Student: The target is an insertion element IS402-like domain-containing protein from Luteibacter: MINDELWQQLAESLPGVPWGRKLHGKRDRAVFEVMAYLAVNGGHWFDVAPGGAGPSGLLCWRRYLAWREAGAWPELWRTLHAGLLAMGHGVAPRVPGHAVADMAPASFWASQRRSDAVAEAAG

The starting antibody Fv, numbered sequentially along each chain, is: VH: QVQLQQPGTDLVKPGASVKLSCKASGYIDTFNFFHWVKQRPGQGLEWIGNILAAFGEVNQNEKFKNKATLTVDKSSSTAYMHLSSLTSEDSAVYYCAIRLNGVDYWGQGTTLTVSS VL: DIVMTQSQKFMSTSVGDRVSVTCKASQNINRLLAWYQQKPGQSPKALIYSASNRASGVPDRFTGSGSGTDFTLTISDVQSEDLTEYFCEQLYNSIPTFGGGTKLEIK

This is the structural model for those sequences.
């Protein structure tokens, strides 16, 4: 799901070394693959098993927290979401505890509900 | 709508210790970081560190590692900052803050005065 | 540490003017810069995150620009409540650092 163009756009918004920890971007593209999967299909961060070919859900969750705290996440989300839409993927429903409920901001969910209400009223 | 409650003032003597509190209310979960920021006139703002409520994990500016100790009581959604061996250099306003995806919530700050 | 420099400590302006506050980073910080407003006796208020994105509830007259090392907060049509202090903050490095502040004063 994360092609070269989308990855390049995402990378432009990434922080360097959050909180003095040595966090390296070696696997950040793979982290976005996991995030894209969870955004499209739903599921909890911790449903992504450790020890596979990609990063664990725990690692991805900690990356999300670090990027959120650096102020980078709103732009990262917009970029990721736009890329997913361009490839024909929708975002999974908001379910408490699912990763997408964390990743998409409250304003995203509010706009989705407002769009639904306008369409329903017009109907 | 998160609100952060801090005591308004604290007056302490040099050499003493103080424990500053930051109580969060409203829509909060244990995956929020409490940030602490120091503000002295003429020195601007300094980030002290943060603590993740869920696990008590601390990230801290090395400048403050021997001055400040960060803790959290997640059952009461209250973060604490313990300042030790106080000097006049520690007289400042201390803010706590929570950042949620482009929305910042700041306490009103605690004005700490260290005076003989 | 990344040093954030706001070269103008004070700037004079008038209501209705367009004013630009600058902030320079000692190294590339990509777009990981925030702007804050602080009124006397109040806590900081976030205005801009990631260089150019307005925080929720911030009026359109506030715009942020720049990337790399040079950043600008522009206030168009300055209002009387805007005559206060502004800080930048870098969030690229895990030790966030702030600029020294710029106070906007009435001309």
């Amino acid at each position: 799901m994360i092609n070269d163009e989308l990855w390049q756009q995402l990378a432009e918004s990434l922080p360097g070394v959050p909180w003095g920890r040595k966090l390296h971007g070696k696997r950040d593209r793979a982290v976005f693959e996991v995030m894209a999967y969870l955004a499209v299909n739903g599921g909890h961060w911790f449903d992504v098993a450790p020890g596979g070919a990609g990063p664990s859900g725990l690692l991805c969750w900690r990356r999300y927290l670090a990027w959120r705290e650096a102020g980078a996440w709103p732009e990262l989300w917009r970029t990721l979401h736009a890329g997913l839409l361009a490839m024909g993927h929708g975002v999974a429903p908001r379910v408490p505890g699912h990763a997408v409920a964390d990743m998409a901001p409250a304003s995203f969910w509010a706009s989705q509900r407002r769009s639904d209400a306008v369409a329903e009223a017009a109907g | 709508q998160v609100q952060l409650q801090q005591p308004g003032t604290d007056l302490v003597k040099p050499g003493a210790s103080v424990k500053l509190s930051c109580k969060a209310s409203g829509y909060i979960d244990t995956f929020n970081f409490f940030h602490w920021v120091k503000q002295r006139p003429g020195q601007g703002l300094e980030w002290i560190g943060n603590i993740l409520a869920a696990f008590g994990e601390v990230n801290q500016n090395e400048k403050f590692k021997n001055k400040a100790t960060l803790t959290v009581d997640k059952s009461s959604s209250t973060a604490y900052m313990h300042l030790s061996s106080l000097t006049s250099e520690d007289s400042a306003v201390y803010y706590c803050a929570i950042r949620l995806n482009g929305v910042d919530y700041w306490g009103q700050g605690t004005t700490l005065t260290v005076s003989s | 540490d990344i040093v954030m420099t706001q070269s103008q400590k004070f700037m004079s302006t008038s209501v209705g003017d367009r004013v630009s506050v600058t902030c320079k980073a000692s190294q590339n910080i990509n777009r990981l810069l925030a702007w804050y407003q602080q009124k006397p006796g109040q806590s900081p208020k976030a205005l801009i995150y990631s260089a150019s994105n307005r925080a929720s509830g911030v009026p359109d007259r506030f715009t942020g620009s720049g990337s790399g090392t040079d950043f600008t907060l522009t206030i168009s049509d300055v209002q009387s409540e805007d005559l206060t202090e502004y800080f930048c903050e870098q969030l690229y490095n895990s030790i966030p650092t702030f600029g020294g502040g710029t106070k906007l004063e009435i001309k």

What is the site like?

Tutor: All structures and binding outcomes here are computed predictions, not measurements. The target offers a helical face bearing Trp61, Arg62, Leu65 and Glu69, met mainly by the heavy chain, and a loop around Pro15 and Gly16, met by the light chain. Residues without a chain label belong to the target.

Student: What do light-chain Ser94→Asn and Ile95→Leu do?

Tutor: Predicted binding is essentially unchanged. Light-chain residue 94 trades a backbone hydrogen bond with Val17 for a bond to the Trp19 backbone and packing against Pro18, perhaps an even exchange. Its neighbour makes no steady contact either way. The starting design remains the current lead.

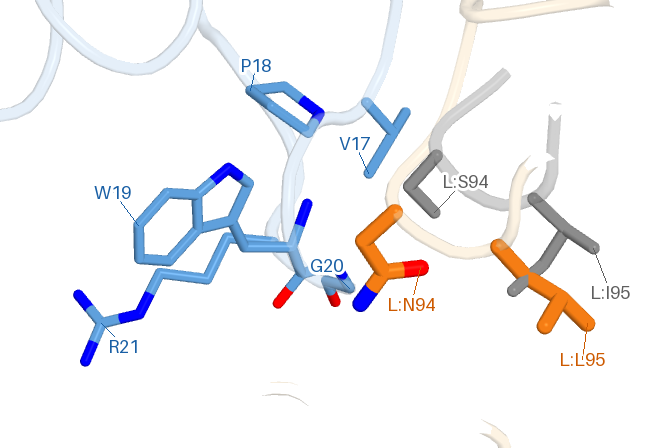
Light-chain Ser94→Asn and Ile95→Leu near target Val17, Pro18 and Trp19, with old side chains gray, new ones orange and target residues blue. Only one of the repeated predictions is pictured each time, with dashes for its possible hydrogen bonds; the text counts only contacts that most of the models share.

Student: And heavy-chain Asn59→Ser with light-chain Tyr92→Leu?

Tutor: Predicted affinity is far lower. The asparagine rested against Trp19, while the tyrosine covered Pro15 and Gly16 and formed a backbone hydrogen bond with Gly16. Smaller side chains may lose that packing, but the mutant cannot be placed reliably, so the cause is uncertain.

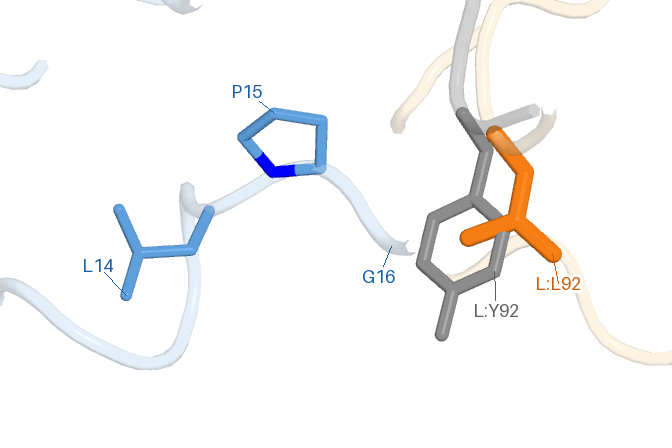
Light-chain Tyr92→Leu, overlaid on the earlier pose, beside target Leu14, Pro15 and Gly16.

Student: What about heavy-chain Leu52→Tyr alone?

Tutor: It is predicted to bind worse. The leucine only grazed Trp61 and Leu65, and with tyrosine no dependable arrangement emerges. A bulky ring may fit poorly against this helix.

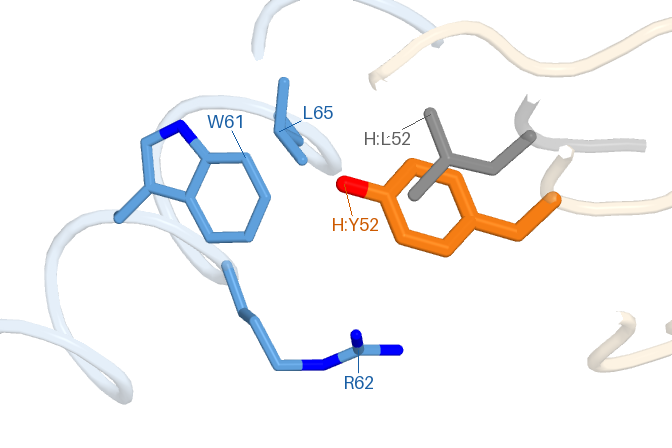
Heavy-chain Leu52→Tyr near target Trp61, Arg62 and Leu65.

Student: How does heavy-chain Ala54→Ile with light-chain Asn30→Lys fare?

Tutor: Predicted binding is improved, making this the current lead. The longer lysine keeps the hydrogen bond to the Leu14 backbone and also reaches that of Ala11; its amino group suits exposed carbonyls. The isoleucine brushes Trp61, where alanine had no steady contact. Heavy-chain Leu52 now packs against Leu65, although light-chain Asn53 loses its bonds to Glu75 and Arg78. Either mutation could supply the gain.

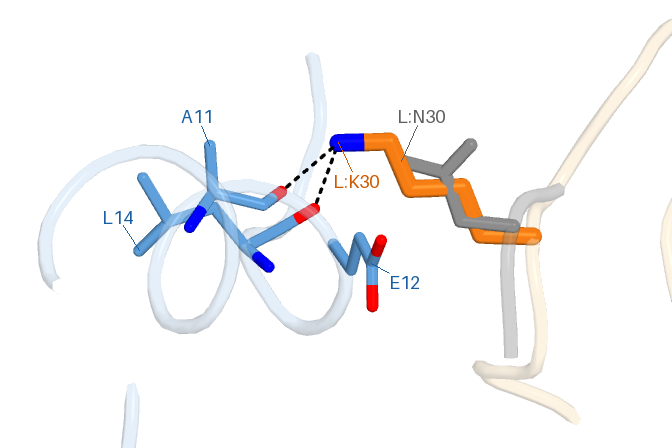
Light-chain Asn30→Lys beside target Ala11, Glu12 and Leu14.

Student: What happens with heavy-chain Asn50→Tyr and Leu52→Glu?

Tutor: Predicted binding is greatly reduced. The asparagine lightly touched Trp19, and the leucine lay against Trp61 and Leu65. Burying a charge on that hydrophobic patch is probably costly, and tyrosine may add crowding, but there is no trustworthy pose to check.

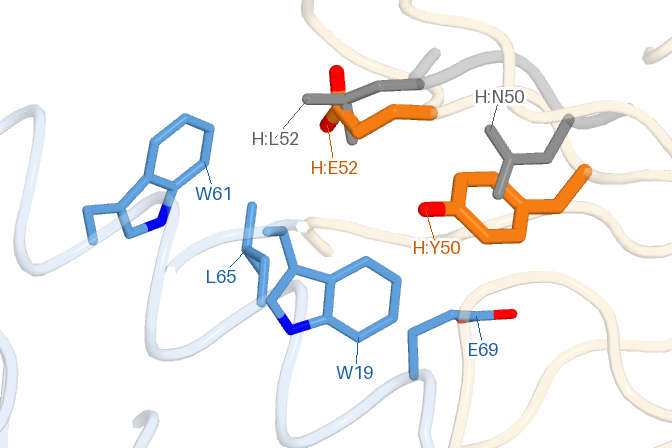
Heavy-chain Asn50→Tyr and Leu52→Glu with target Trp19, Trp61, Leu65 and Glu69.

Student: And heavy-chain Phe31→Gly with the reversal light-chain Lys30→Asn?

Tutor: Predicted affinity is about the same, so the current lead stays. Glycine gives up the ring's packing on Trp61 but retains the backbone hydrogen bond to Arg68. Asparagine keeps the Leu14 bond and loses Ala11. These losses don't explain the level result.

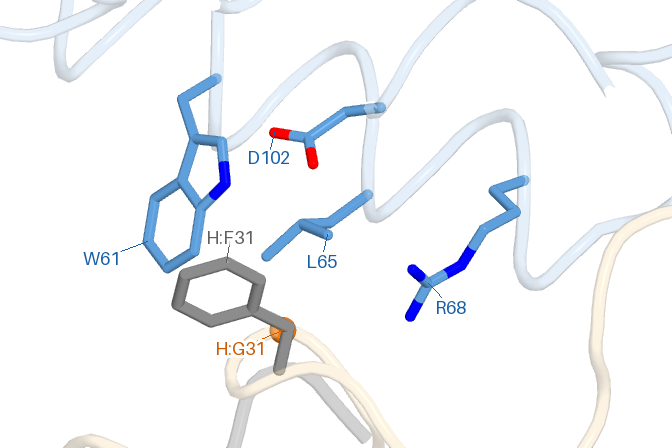
Heavy-chain Phe31→Gly near target Trp61, Leu65 and Arg68.

Student: What of heavy-chain Leu52→Val with light-chain Tyr92→His?

Tutor: That mutant is predicted to bind worse. The shorter valine loses Trp61 and Leu65, although nearby heavy-chain residues gain contacts with the helix. Histidine keeps Pro15 and adds hydrogen bonds to the loop backbone, but stops packing against Gly16. Lost packing at either position may outweigh the additions.

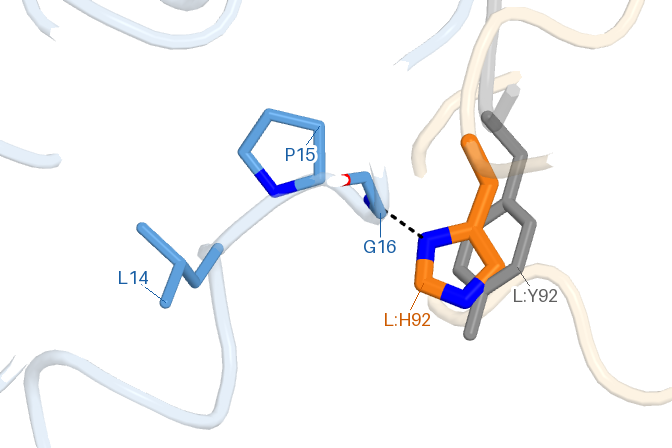
Light-chain Tyr92→His beside target Leu14, Pro15 and Gly16.

Student: How about light-chain Leu32→Ile and Leu91→Gly?

Tutor: Predicted affinity is lower. Isoleucine preserves the contacts with Pro15 and Ala72, but glycine hardly reaches Ala70, where leucine sat. Light-chain Ser94 also loses its packing on Pro18 and Trp19, as does heavy-chain Leu52 on Trp61. Removing a side chain may loosen the interface, though that mutation isn't isolated.

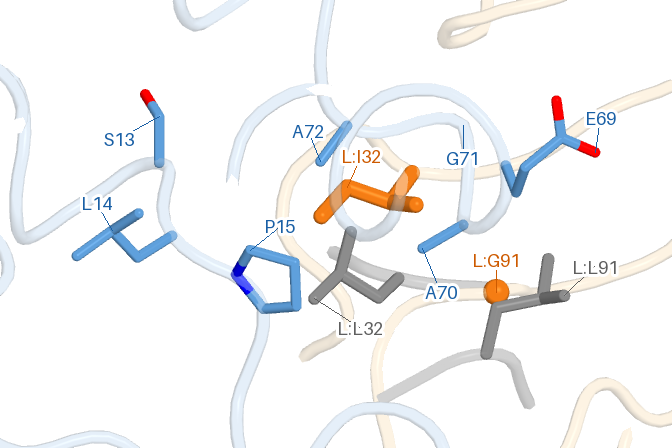
Light-chain Leu32→Ile and Leu91→Gly near target Pro15, Ala70 and Ala72.

Student: And heavy-chain His35→Gln with light-chain Asn93→Ile?

Tutor: Predicted binding is reduced. Glutamine keeps histidine's hydrogen bond to Glu69, and isoleucine packs against Val17, which asparagine only skimmed. Elsewhere, packing is gained on Arg62 and lost on Trp61 and Pro18, so the contacts offer no clear explanation.

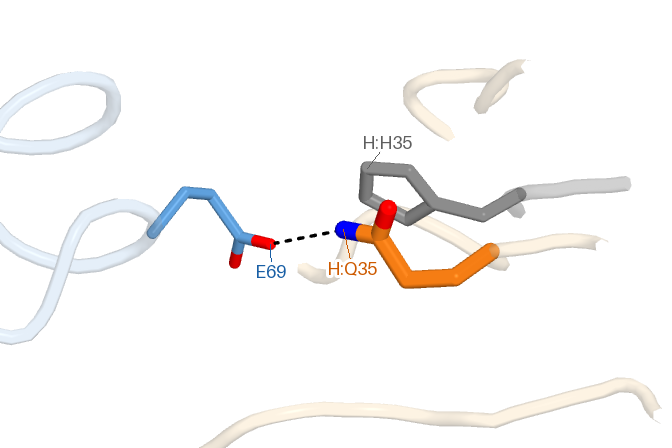
Heavy-chain His35→Gln beside target Glu69.

Student: What does light-chain Leu91→Arg do alone?

Tutor: Predicted affinity is higher, and this becomes the current lead. Arginine lies against Ala70 as leucine did, and light-chain Lys30 gains a hydrogen bond to the Glu12 backbone. Arginine's long stem may preserve packing while its charge complements nearby Glu69, though no salt bridge between them appears.

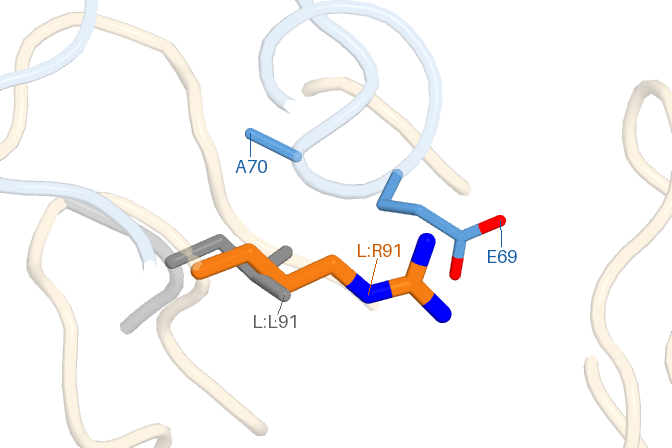
Light-chain Leu91→Arg beside target Glu69 and Ala70.

Student: Suppose heavy-chain Phe31→Gly comes with heavy-chain Glu57→Asp?

Tutor: The pair is predicted to bind better, and both join the current lead. Glycine again sheds Trp61 and keeps the Arg68 bond, while aspartate retains glutamate's salt bridge to Arg62. The shorter acid might hold that bridge with less flexibility, but the contacts don't show which mutation helps.

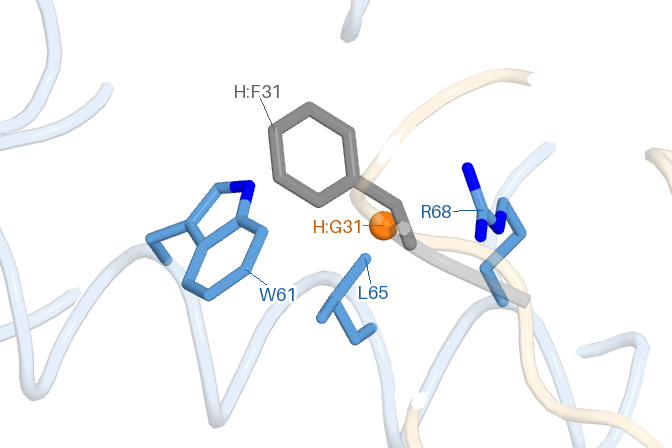
Heavy-chain Phe31→Gly with target Trp61, Leu65 and Arg68.

Student: What about heavy-chain Asn50→Val with light-chain Tyr92→Phe?

Tutor: Predicted binding is sharply reduced. Phenylalanine keeps tyrosine's contacts with Pro15 and Gly16, and valine meets Trp19, where asparagine had no steady contact. Yet the pose shifts, and heavy-chain Gly31 loses its Arg68 bond. Either the new hydrophobic contact or the missing hydroxyl could be responsible.

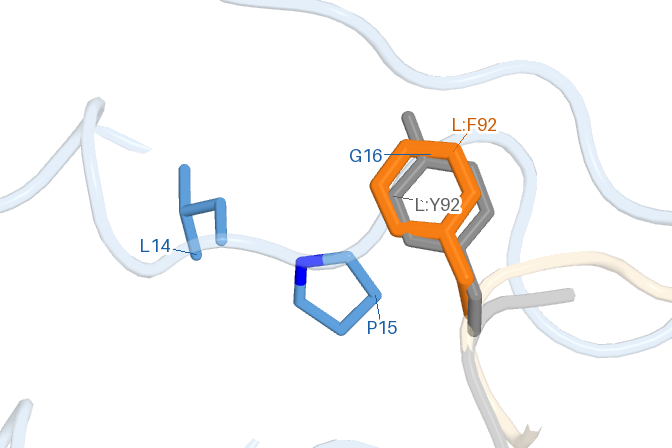
Light-chain Tyr92→Phe beside target Leu14, Pro15 and Gly16.

Student: And heavy-chain Thr30→Asp with light-chain Pro96→Asn?

Tutor: Predicted binding is improved, so the current lead takes both. Neither position steadily touches the target, before or after. However, heavy-chain Phe33, Asp57 and Arg99 gain packing on target Ala66, Arg62 and Glu69, respectively. That suggests an indirect effect, perhaps through loop shape.

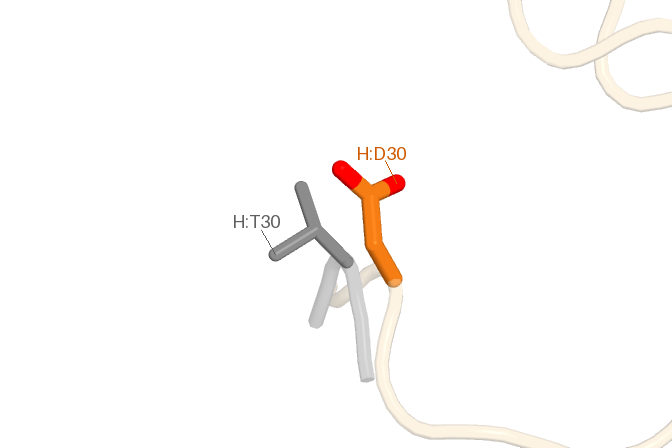
Heavy-chain Thr30→Asp, with no target residue close enough to draw.

Student: How do heavy-chain Ala53→Val and light-chain Asn93→Ser compare?

Tutor: They leave predicted affinity roughly unchanged and aren't kept. The heavy-chain position has no steady contact either way, and serine loses only glancing touches on Gly16, Val17 and Pro18. Heavy-chain Phe33 loses Ala66, apparently at little cost.

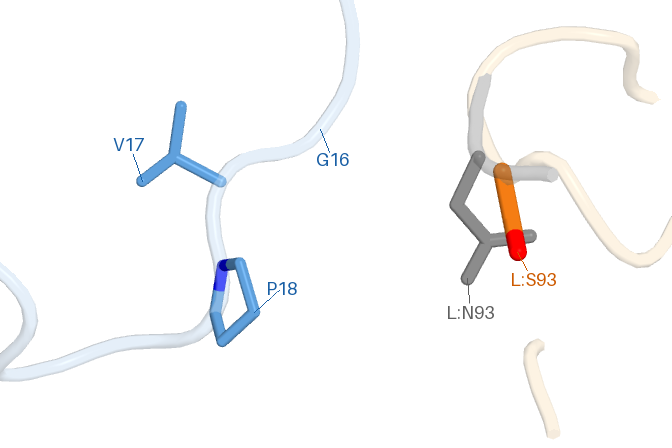
Light-chain Asn93→Ser near target Gly16, Val17 and Pro18.

Student: What about light-chain Tyr92→Ile and Ser94→Asp?

Tutor: This mutant is predicted to bind worse. Isoleucine keeps Pro15 but loses both the packing and the backbone bond with Gly16, while aspartate, like serine, just grazes Pro18. Light-chain Leu32 also loses Gly71. A branched side chain may follow the loop less well than a flat ring, though the added charge could also matter.

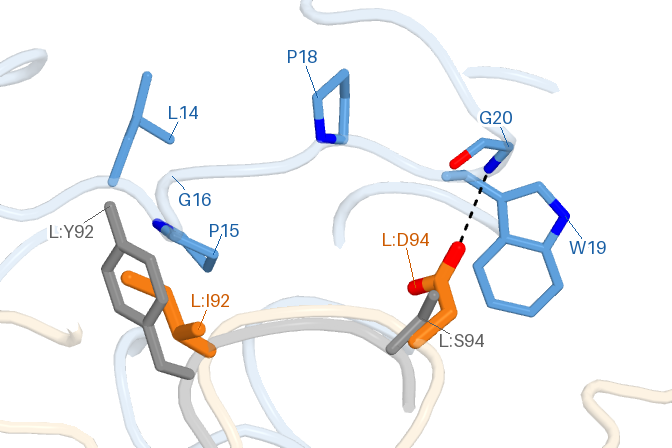
Light-chain Tyr92→Ile and Ser94→Asp near target Pro15, Gly16, Pro18 and Trp19.

Student: Which design comes out best overall?

Tutor: The current lead, predicted to bind far better than the start, with a confidently modelled interface. It carries heavy-chain Thr30→Asp, Phe31→Gly, Ala54→Ile and Glu57→Asp, plus light-chain Asn30→Lys, Leu91→Arg and Pro96→Asn.

Its sequence is: VH: QVQLQQPGTDLVKPGASVKLSCKASGYIDDGNFFHWVKQRPGQGLEWIGNILAIFGDVNQNEKFKNKATLTVDKSSSTAYMHLSSLTSEDSAVYYCAIRLNGVDYWGQGTTLTVSS VL: DIVMTQSQKFMSTSVGDRVSVTCKASQNIKRLLAWYQQKPGQSPKALIYSASNRASGVPDRFTGSGSGTDFTLTISDVQSEDLTEYFCEQRYNSINTFGGGTKLEIK

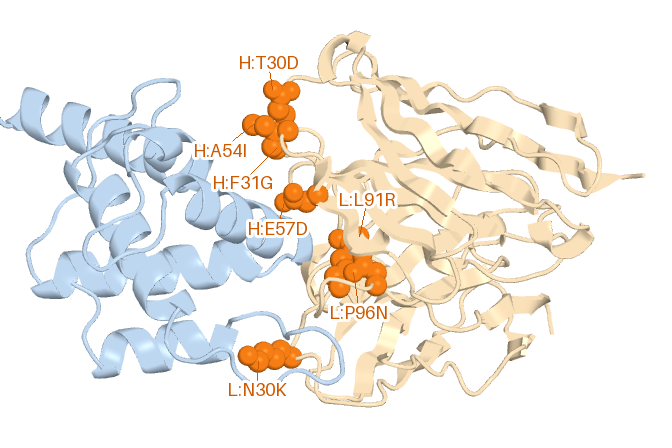
The final complex, with the target pale blue, the binder pale orange and side chains that differ from the start as orange spheres.

Student: So what does this target want from a binder?

Tutor: On the helix, the predictions favor hydrophobic cover for Trp61 and Leu65, supplied by heavy-chain Phe33, Leu52, Ile54 and Phe55. Polar partners surround it: heavy-chain Asp57 for target Arg62, heavy-chain His35 and Arg99 for target Glu69, and the heavy-chain Gly31 backbone for target Arg68.

In the light chain, they favor Lys30 reaching the target backbone, hydrophobic Leu32, long and positive Arg91 against target Ala70, and Tyr92 over target Pro15 and Gly16. Only the arginine's benefit is isolated.

They disfavor tyrosine at heavy-chain position 52. Glutamate or valine there, glycine at light-chain position 91, and the replacements of heavy-chain His35, heavy-chain Asn50 and light-chain Tyr92 also accompany lower predicted affinity, though always alongside another mutation.